A tryptophan stands out on a helix of the target, in a surface that also takes in several strands and loops. The target is a PAS sensor-containing signal-transduction protein from Campylobacter, possibly a single domain of it, and the binder is a 67-residue minibinder with three helices. Every structure and outcome here comes from computation, not from measurement.

Target sequence: MILYNQHYEMIGISSEGLSLFGFLTPEDFFRSCNDVSEYFLETSPLYNAKKHYIDLIISESQSNIQDMQIKLDNGDIISAKIAVEVVNLKNRNEHYYSVKLLYDGNRLSFFNDQTRWLWDILYISRLDAAEFKHRVLEFTKIAKEKYESLYEAKLLLIDANQDIKDLAKMATDLKLTEFCQILINIQSTNDENLLNEEFLKYIQLINNIENIIKSEIE

Starting binder: LSEVVKKNPDGRQLIRELREQVKAEADDILLAPAYRGEDGKEFQKEIIDQLFENRVELIEEFFEALA

Computed backbone of the complex, before any changes:
């Protein structure tokens, strides 16, 4: 992580950041490097922005994440994503920028495996937010329209396997793994009490996903 | 912190893990000399607290939507 003040000056670097750029101390890094953009490959769209690459990411990216290539001092080229987060310090009437480089071998896990779905959604929405939001909202609409017919079919022991498979495919394509598990549970039981529980989870999760995605629009 | 998140065992665990992760990331930040004065520890704590609050908002939206 690299920390910037509101004047686009580097004011901090993590030990991970020092290790990536090949420095032992922050003093050596700040002496040798005026800005992280000096490491951007010259063909990257952010190279010419220099220290204003942060503004370019915020203004041109709906997710505050941009793909880029970094040329290290040893000549190695790595593919990374830059994630920018605005840090508003209300008590100081100032703002700061947290800049994170996301590459193979430093992909942060903030959560255990059961919460990886949230990170997959947040990561995707930052990369292609308009298309992802549209596709998820379209899926939630379809899932709501199918809710009552699937529920009735399962209670009446009518074959619903094709509708379940179609929903599961759409949910998998959108990385909605928790919803896929609910569909698997619905497919695998004919017990009315278990079906009632799973269909409650079905509609609650679909409404919750829709609300998350709509909050990202607003 | 919303009541939905506080009452959900998975939500509470996520918030604990997030606080530890944000603290570990922000405590690993080595500040420039101008920011290392007596107020430097307080400044770093304000950065940690605000980074945590930014992430908590995303988690709260997720768990409220799932409840």
């Amino acid at each position: 992580m690299i920390l910037y003040n509101q004047h686009y000056e580097m004011i901090g670097i993590s030990s991970e950041g020092l290790s990536l750029f090949g420095f032992l101390t922050p003093e050596d890094f700040f002496r040798s490097c005026n800005d992280v953009s000096e490491y951007f490959l010259e063909t990257s769209p952010l190279y010419n922005a220099k220290k204003h690459y942060i503004d370019l990411i915020i203004s041109e990216s709906q997710s505050n994440i941009q793909d880029m290539q970094i040329k290290l001092d040893n000549g190695d080229i790595i593919s990374a994503k830059i994630a920018v987060e605005v840090v508003n310090l209300k008590n100081r009437n100032e703002h700061y920028y947290s800049v994170k480089l996301l590459y193979d071998g430093n992909r942060l896990s903030f959560f255990n495996d059961q919460t990886r779905w949230l990170w997959d959604i947040l990561y995707i929405s930052r990369l292609d937010a308009a298309e992802f939001k549209h596709r998820v909202l379209e899926f939630t609409k379809i899932a709501k329209e199918k809710y009552e017919s699937l529920y009735e079919a399962k209670l009446l022991l009518i074959d619903a396997n094709q509708d379940i498979k179609d929903l599961a495919k759409m949910a998998t394509d959108l990385k909605l793994t928790e919803f896929c598990q609910i569909l698997i549970n619905i497919q695998s039981t004919n017990d009315e009490n278990l079906l009632n529980e799973e269909f409650l989870k079905y509609i609650q999760l679909i409404n919750n996903i829709e609300n998350i995605i709509k909050s990202e629009i607003e | 912190l919303s009541e939905v998140v506080k009452k959900n065992p998975d939500g509470r665990q996520l918030i604990r893990e997030l606080r530890e992760q944000v603290k570990a990331e922000a405590d690993d930040i080595l500040l420039a000399p101008a920011y290392r004065g007596e107020d430097g520890k307080e400044f770093q704590k304000e950065i940690i607290d605000q980074l945590f609050e930014n992430r908590v908002e995303l988690i709260e939206e997720f768990f409220e939507a799932l409840a």

Mutations are always in the binder, and the target's residues are marked as such.

## Candidate 1

Q21→E, R55→S and A65→S come together. Binder Q21 rests on target F110, R55 pairs with target E85 near target K100, and A65 has no steady partner. Once these mutations are introduced, the predicted interaction stays about the same. The pose shifts, and none of the new residues holds a contact, suggesting that the old contacts are dispensable. The starting design stays.

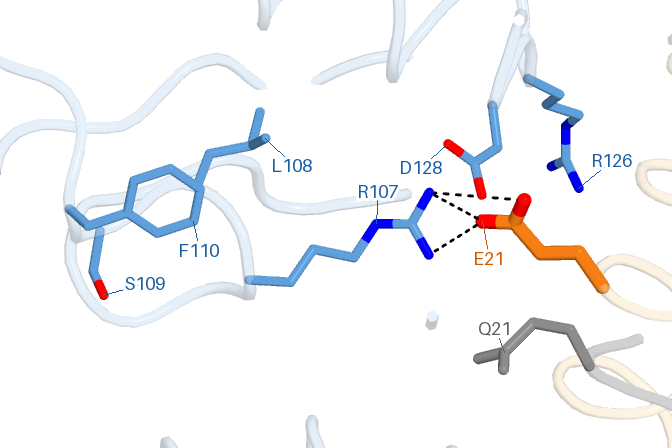
Q21→E near target L108 and F110, with the old side chain gray, the new one orange and target residues blue. Throughout, dashed lines are the polar contacts of just the one model drawn; a bond that most other predictions lack is treated as absent in the text.

## Candidate 2

A65→T alters a third-helix residue with no steady contact. Against the target, it makes for an essentially unchanged binder in the prediction. The threonine only grazes target A129, probably too lightly to matter, and is not kept.

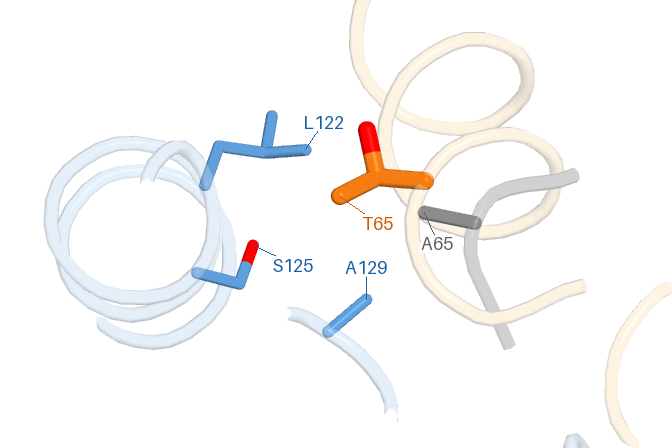
A65→T near target L122, S125 and A129, with the old binder laid onto the new pose.

## Candidate 3

A32→P joins R55→S and A65→S. Binder loop residue A32 forms a backbone hydrogen bond with target I11 and lies against target I11 and F30. Bearing these substitutions, the binder is predicted to bind less strongly, and no reliable pose emerges. Both serines are tolerated in candidate 1, so suspicion falls on proline, which has no backbone NH to donate.

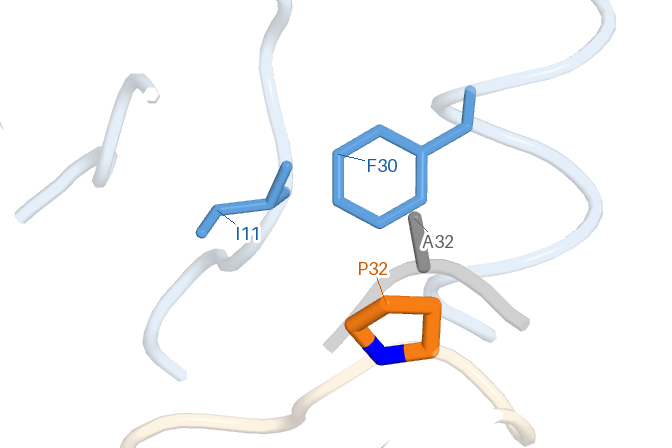
A32→P beside target I11 and F30.

## Candidate 4

Q21→K, L58→R and E61→K add positive charge. Binder Q21 touches target F110, L58 touches target L122, and E61 has no steady partner. The set has no clear effect on predicted binding and is not kept. Both contacts disappear as the pose shifts, perhaps offset by a new salt bridge from binder D39 to target R92.

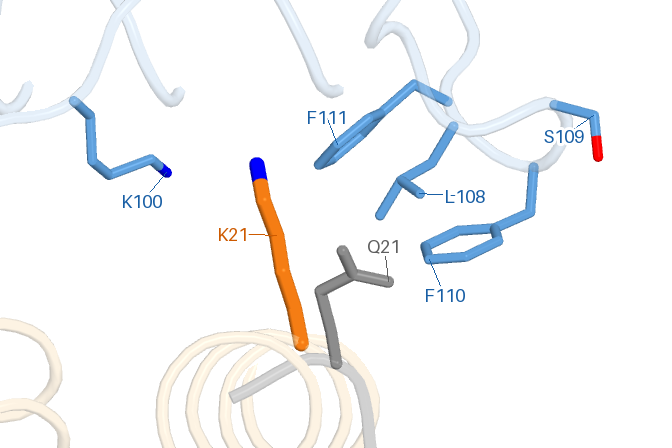
Q21→K near target K100, F110 and F111.

## Candidate 5

L30→N, I47→E and F62→W replace hydrophobic residues. Binder L30 pairs its backbone with target I13 and touches target P26. I47 sits against target L3, L89 and Y96, and F62 against target L118 and I212. With these mutations, the modelled interaction weakens sharply, leaving no dependable pose. Burying a charge at position 47 is a plausible cause, though the three effects cannot be separated.

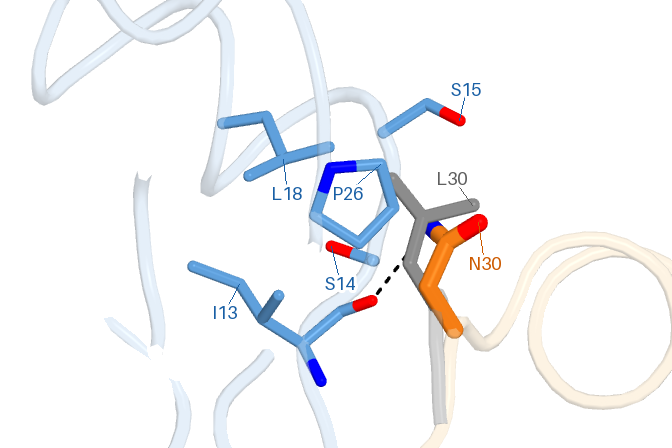
L30→N near target I13, L18 and P26.

## Candidate 6

The mutations are L14→R, F43→L and L51→P. Binder L14 brushes target F111 and T115, F43 nestles among target L3, I11, L89, R92 and Y96, and L51 meets target M1, E85 and V87. Together they make for a far worse predicted binder, which cannot be placed with confidence. Proline may disrupt the third helix, but it is not tested alone.

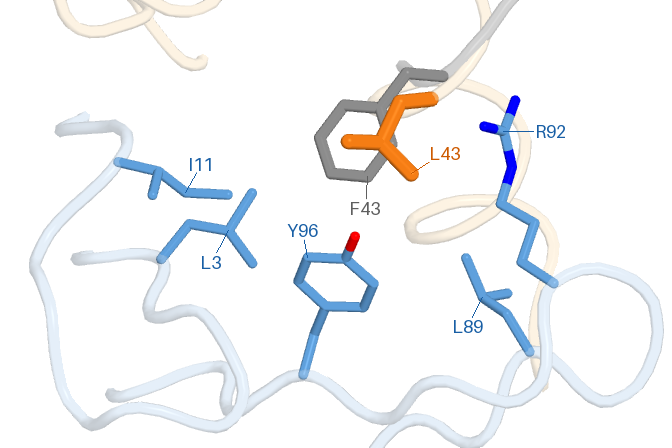
F43→L among target L3, I11, L89, R92 and Y96.

## Candidate 7

F43→L now comes with E17→Q and R55→E. Binder E17 skims target F110, F111 and N112, while F43 and R55 have the contacts already described. With these substitutions, the binder is expected to bind more strongly and becomes the best design so far.

Q17 settles on target F110, L43 keeps target R92 and Y96, and binder E25, I29 and P33 gain packing. E55 trades a salt bridge with target E85 for a like-charge approach, so the contacts do not readily explain the gain. Leucine at 43 now looks an unlikely sole cause of candidate 6's decline.

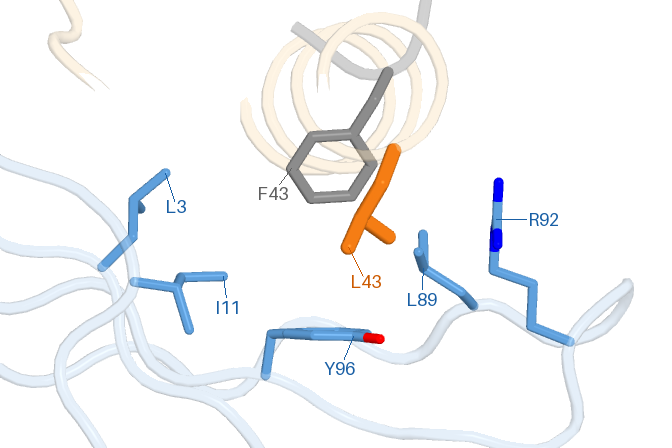
F43→L with target L89, R92 and Y96 nearby.

## Candidate 8

I47→V shortens a side chain lying against target L3, V87 and Y96. It leaves predicted binding about level and is not kept. Valine touches target V87, L89 and Y96, apparently exchanging one hydrophobic contact for another.

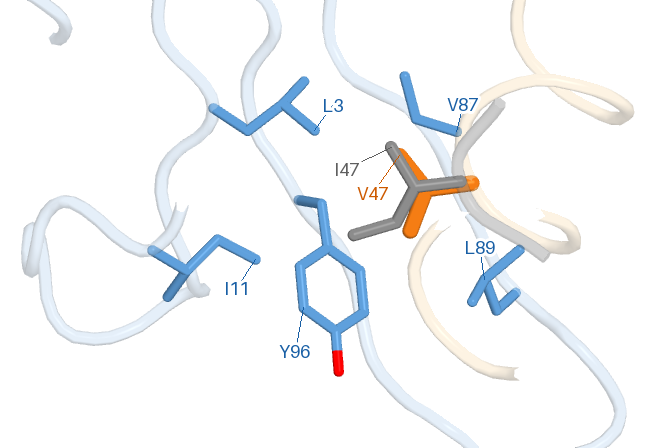
I47→V among target L3, V87, L89 and Y96.

## Candidate 9

K7→R accompanies A32→P and Y35→F. Binder K7 grazes target I217, A32 pairs with the backbone of target I11, and Y35 hydrogen-bonds to target N5 while touching target I11. Once these mutations are introduced, the computed interaction weakens. R7 has no steady contact, and P32 and F35 keep their packing but lose their hydrogen bonds. The missing backbone NH and hydroxyl may both contribute.

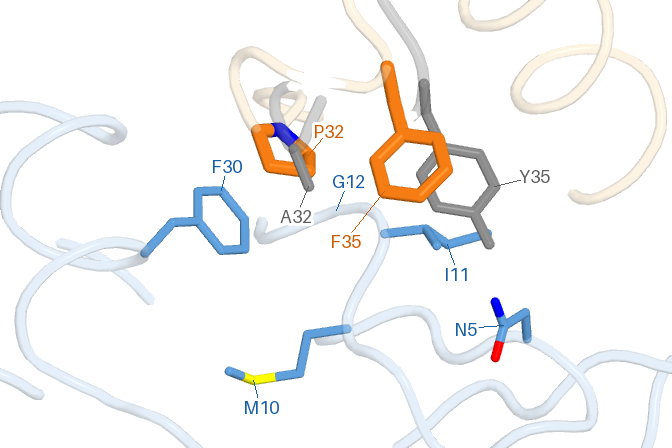
A32→P and Y35→F near target N5, I11 and F30.

## Candidate 10

This candidate carries K7→F, D28→S and F63→T. Binder D28 lies against target S14 and S15, hydrogen-bonding to the latter's backbone and side chain. K7 and F63 lightly touch target I217 and S215, respectively. The mutations make for a much worse binder in the prediction. S28 retains only a bond to the backbone of target S15, and the other two lose contact. The thinner bonding at 28 is a likely cause, although losing F63 could also disturb the binder's fold.

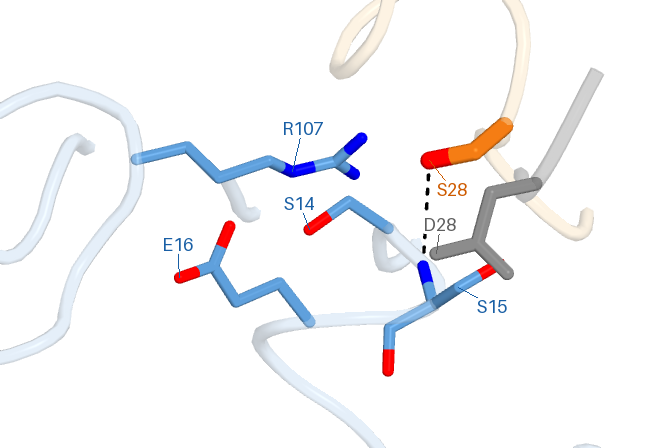
D28→S beside target S14, S15 and E16.

## Candidate 11

Q21→K, L58→R and A65→G replace residues that now rest on target F110, Y123 and A129, respectively. Bearing them, the binder is predicted to bind with about the same strength, so none is kept. R58 forms a salt bridge with target E85, K21 just reaches target L108, and G65 has no steady contact. The new charge pair may balance the lost packing.

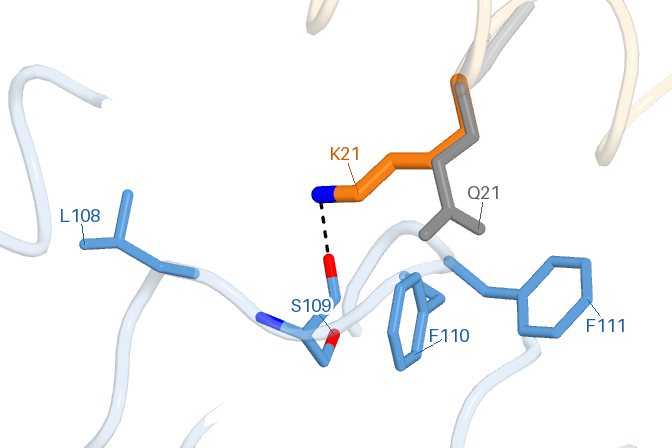
Q21→K near target L108 and F110, with the old binder overlaid on the new pose.

## Candidate 12

I29→L reshapes a loop residue touching target M1, G12 and S14. It has no appreciable effect on modelled binding and is set aside. Leucine meets target M1, G12 and I13, suggesting that either hydrophobic shape fits.

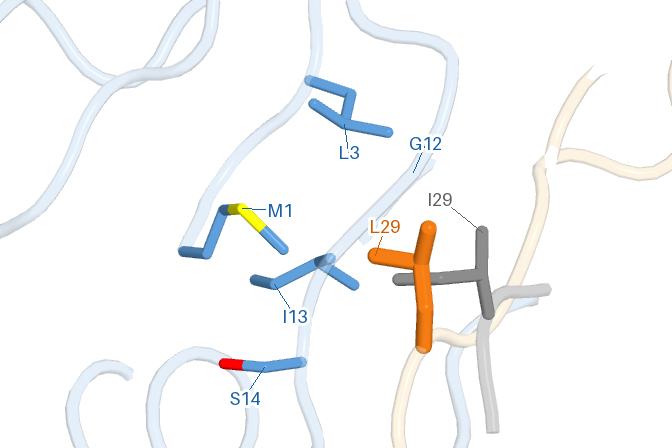
I29→L near target M1, G12, I13 and S14.

## Candidate 13

Q17→E restores the starting glutamate, alongside L18→A and Q50→N. Binder Q17 leans on target F110, L18 has no steady contact at this stage, and Q50 touches target V87 and L89. Once these mutations are introduced, the predicted interaction strengthens, making this the best design so far.

E17 hydrogen-bonds to target T115 and W119, and A18 packs against that same tryptophan. N50 keeps the old packing and bonds to the backbone of target N88. The smaller alanine may let the second helix settle against target W119, though no mutation is isolated.

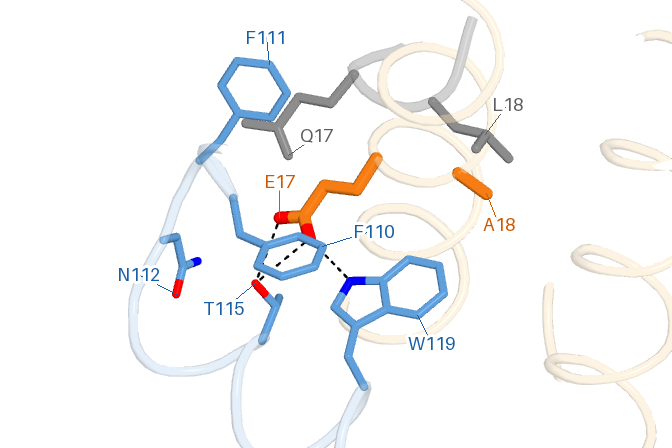
Q17→E and L18→A near target F111, T115 and W119.

## Candidate 14

E17→R, L43→P and A67→L come together. Binder E17 bonds to target T115 and W119, L43 rests on target R92 and Y96, and A67 brushes target S215. Against the target, they make for a far worse predicted binder, with no trustworthy pose. Arginine's side chain cannot accept hydrogen bonds as glutamate's does, and proline may distort the third helix. Either could explain the drop.

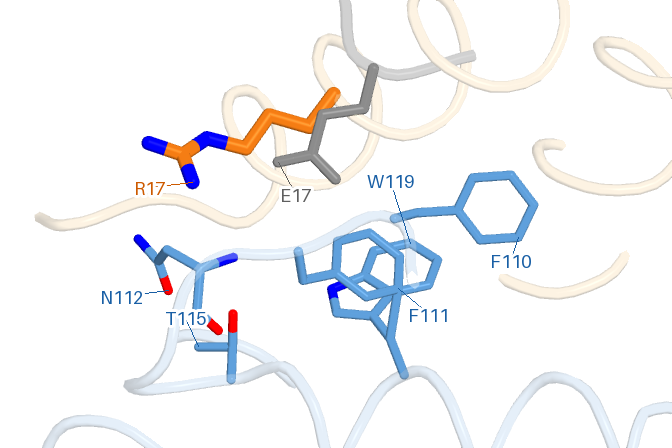
E17→R near target F111, T115 and W119.

## Candidate 15

E55→R reverses a charge that pairs with target K100, sits near target E85 and touches target W119. With this substitution, the binder's expected binding strength hardly changes, so E55 stays. Arginine pairs with target E85 and lies against target W119 and Y123, but approaches target K100. Either charge meets both attraction and repulsion here, which may explain the tie.

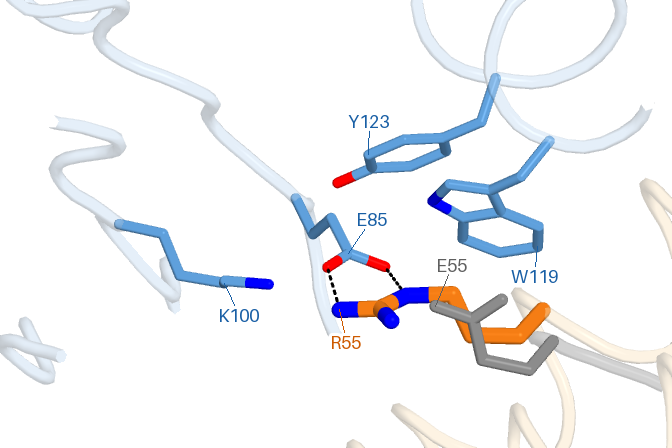
E55→R among target E85, K100, W119 and Y123.

## Candidate 16

I48→F enlarges a third-helix residue with no steady target contact. It improves predicted binding and is kept. The ring reaches target M1 and L3, probably covering hydrophobic surface that isoleucine does not hold. The gain comes despite the loss of binder N50's bond to target N88.

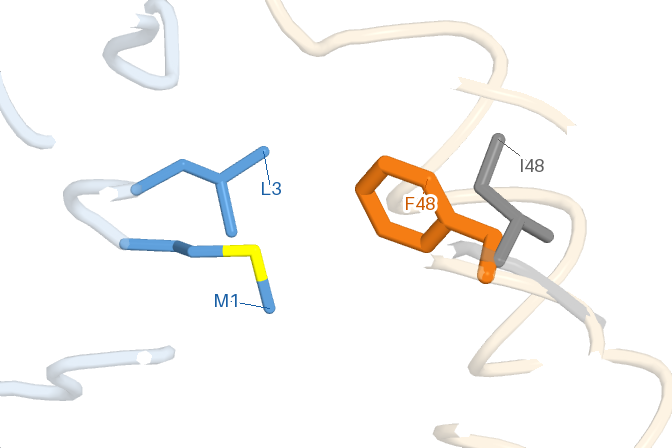
I48→F beside target M1 and L3.

## What the target wants

Candidate 16 is the best overall, with a confident modelled interface and far better predicted binding than the start. It carries L18→A, F43→L, I48→F, Q50→N and R55→E.

Final binder: LSEVVKKNPDGRQLIREAREQVKAEADDILLAPAYRGEDGKELQKEIFDNLFENEVELIEEFFEALA

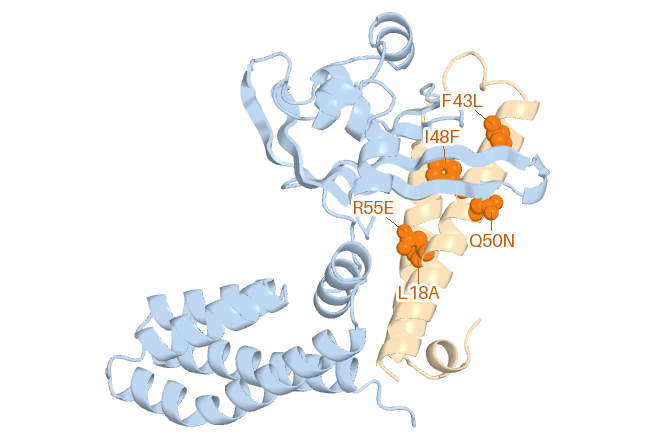
The whole final complex, with the target pale blue, the binder pale orange and side chains that differ from the start as orange spheres.

The predictions favor a binder loop that pairs with a target strand, through the backbones of L30 and A32 against target I13 and I11. Flanking that pairing, they favor aspartate at 28 for target S15 and tyrosine at 35 for target N5. At target W119, the favored combination is a hydrogen-bond-accepting glutamate at 17 beside a small residue at 18.

Along the third helix, the predictions favor hydrophobic side chains at 43, 47 and 51 against the target's strands, and at 62 against target L118, I121 and L122. Phenylalanine at 48 is the one gain traced to a single mutation. Binder positions 21, 55, 58 and 65 tolerate varied chemistry, while 29 and 47 accept similar aliphatic residues.

The changes to avoid are inferred from combined mutations: proline at 32, 43 or 51, a charge at 47, arginine at 17, and loss of the hydrogen-bonding groups at 28 and 35.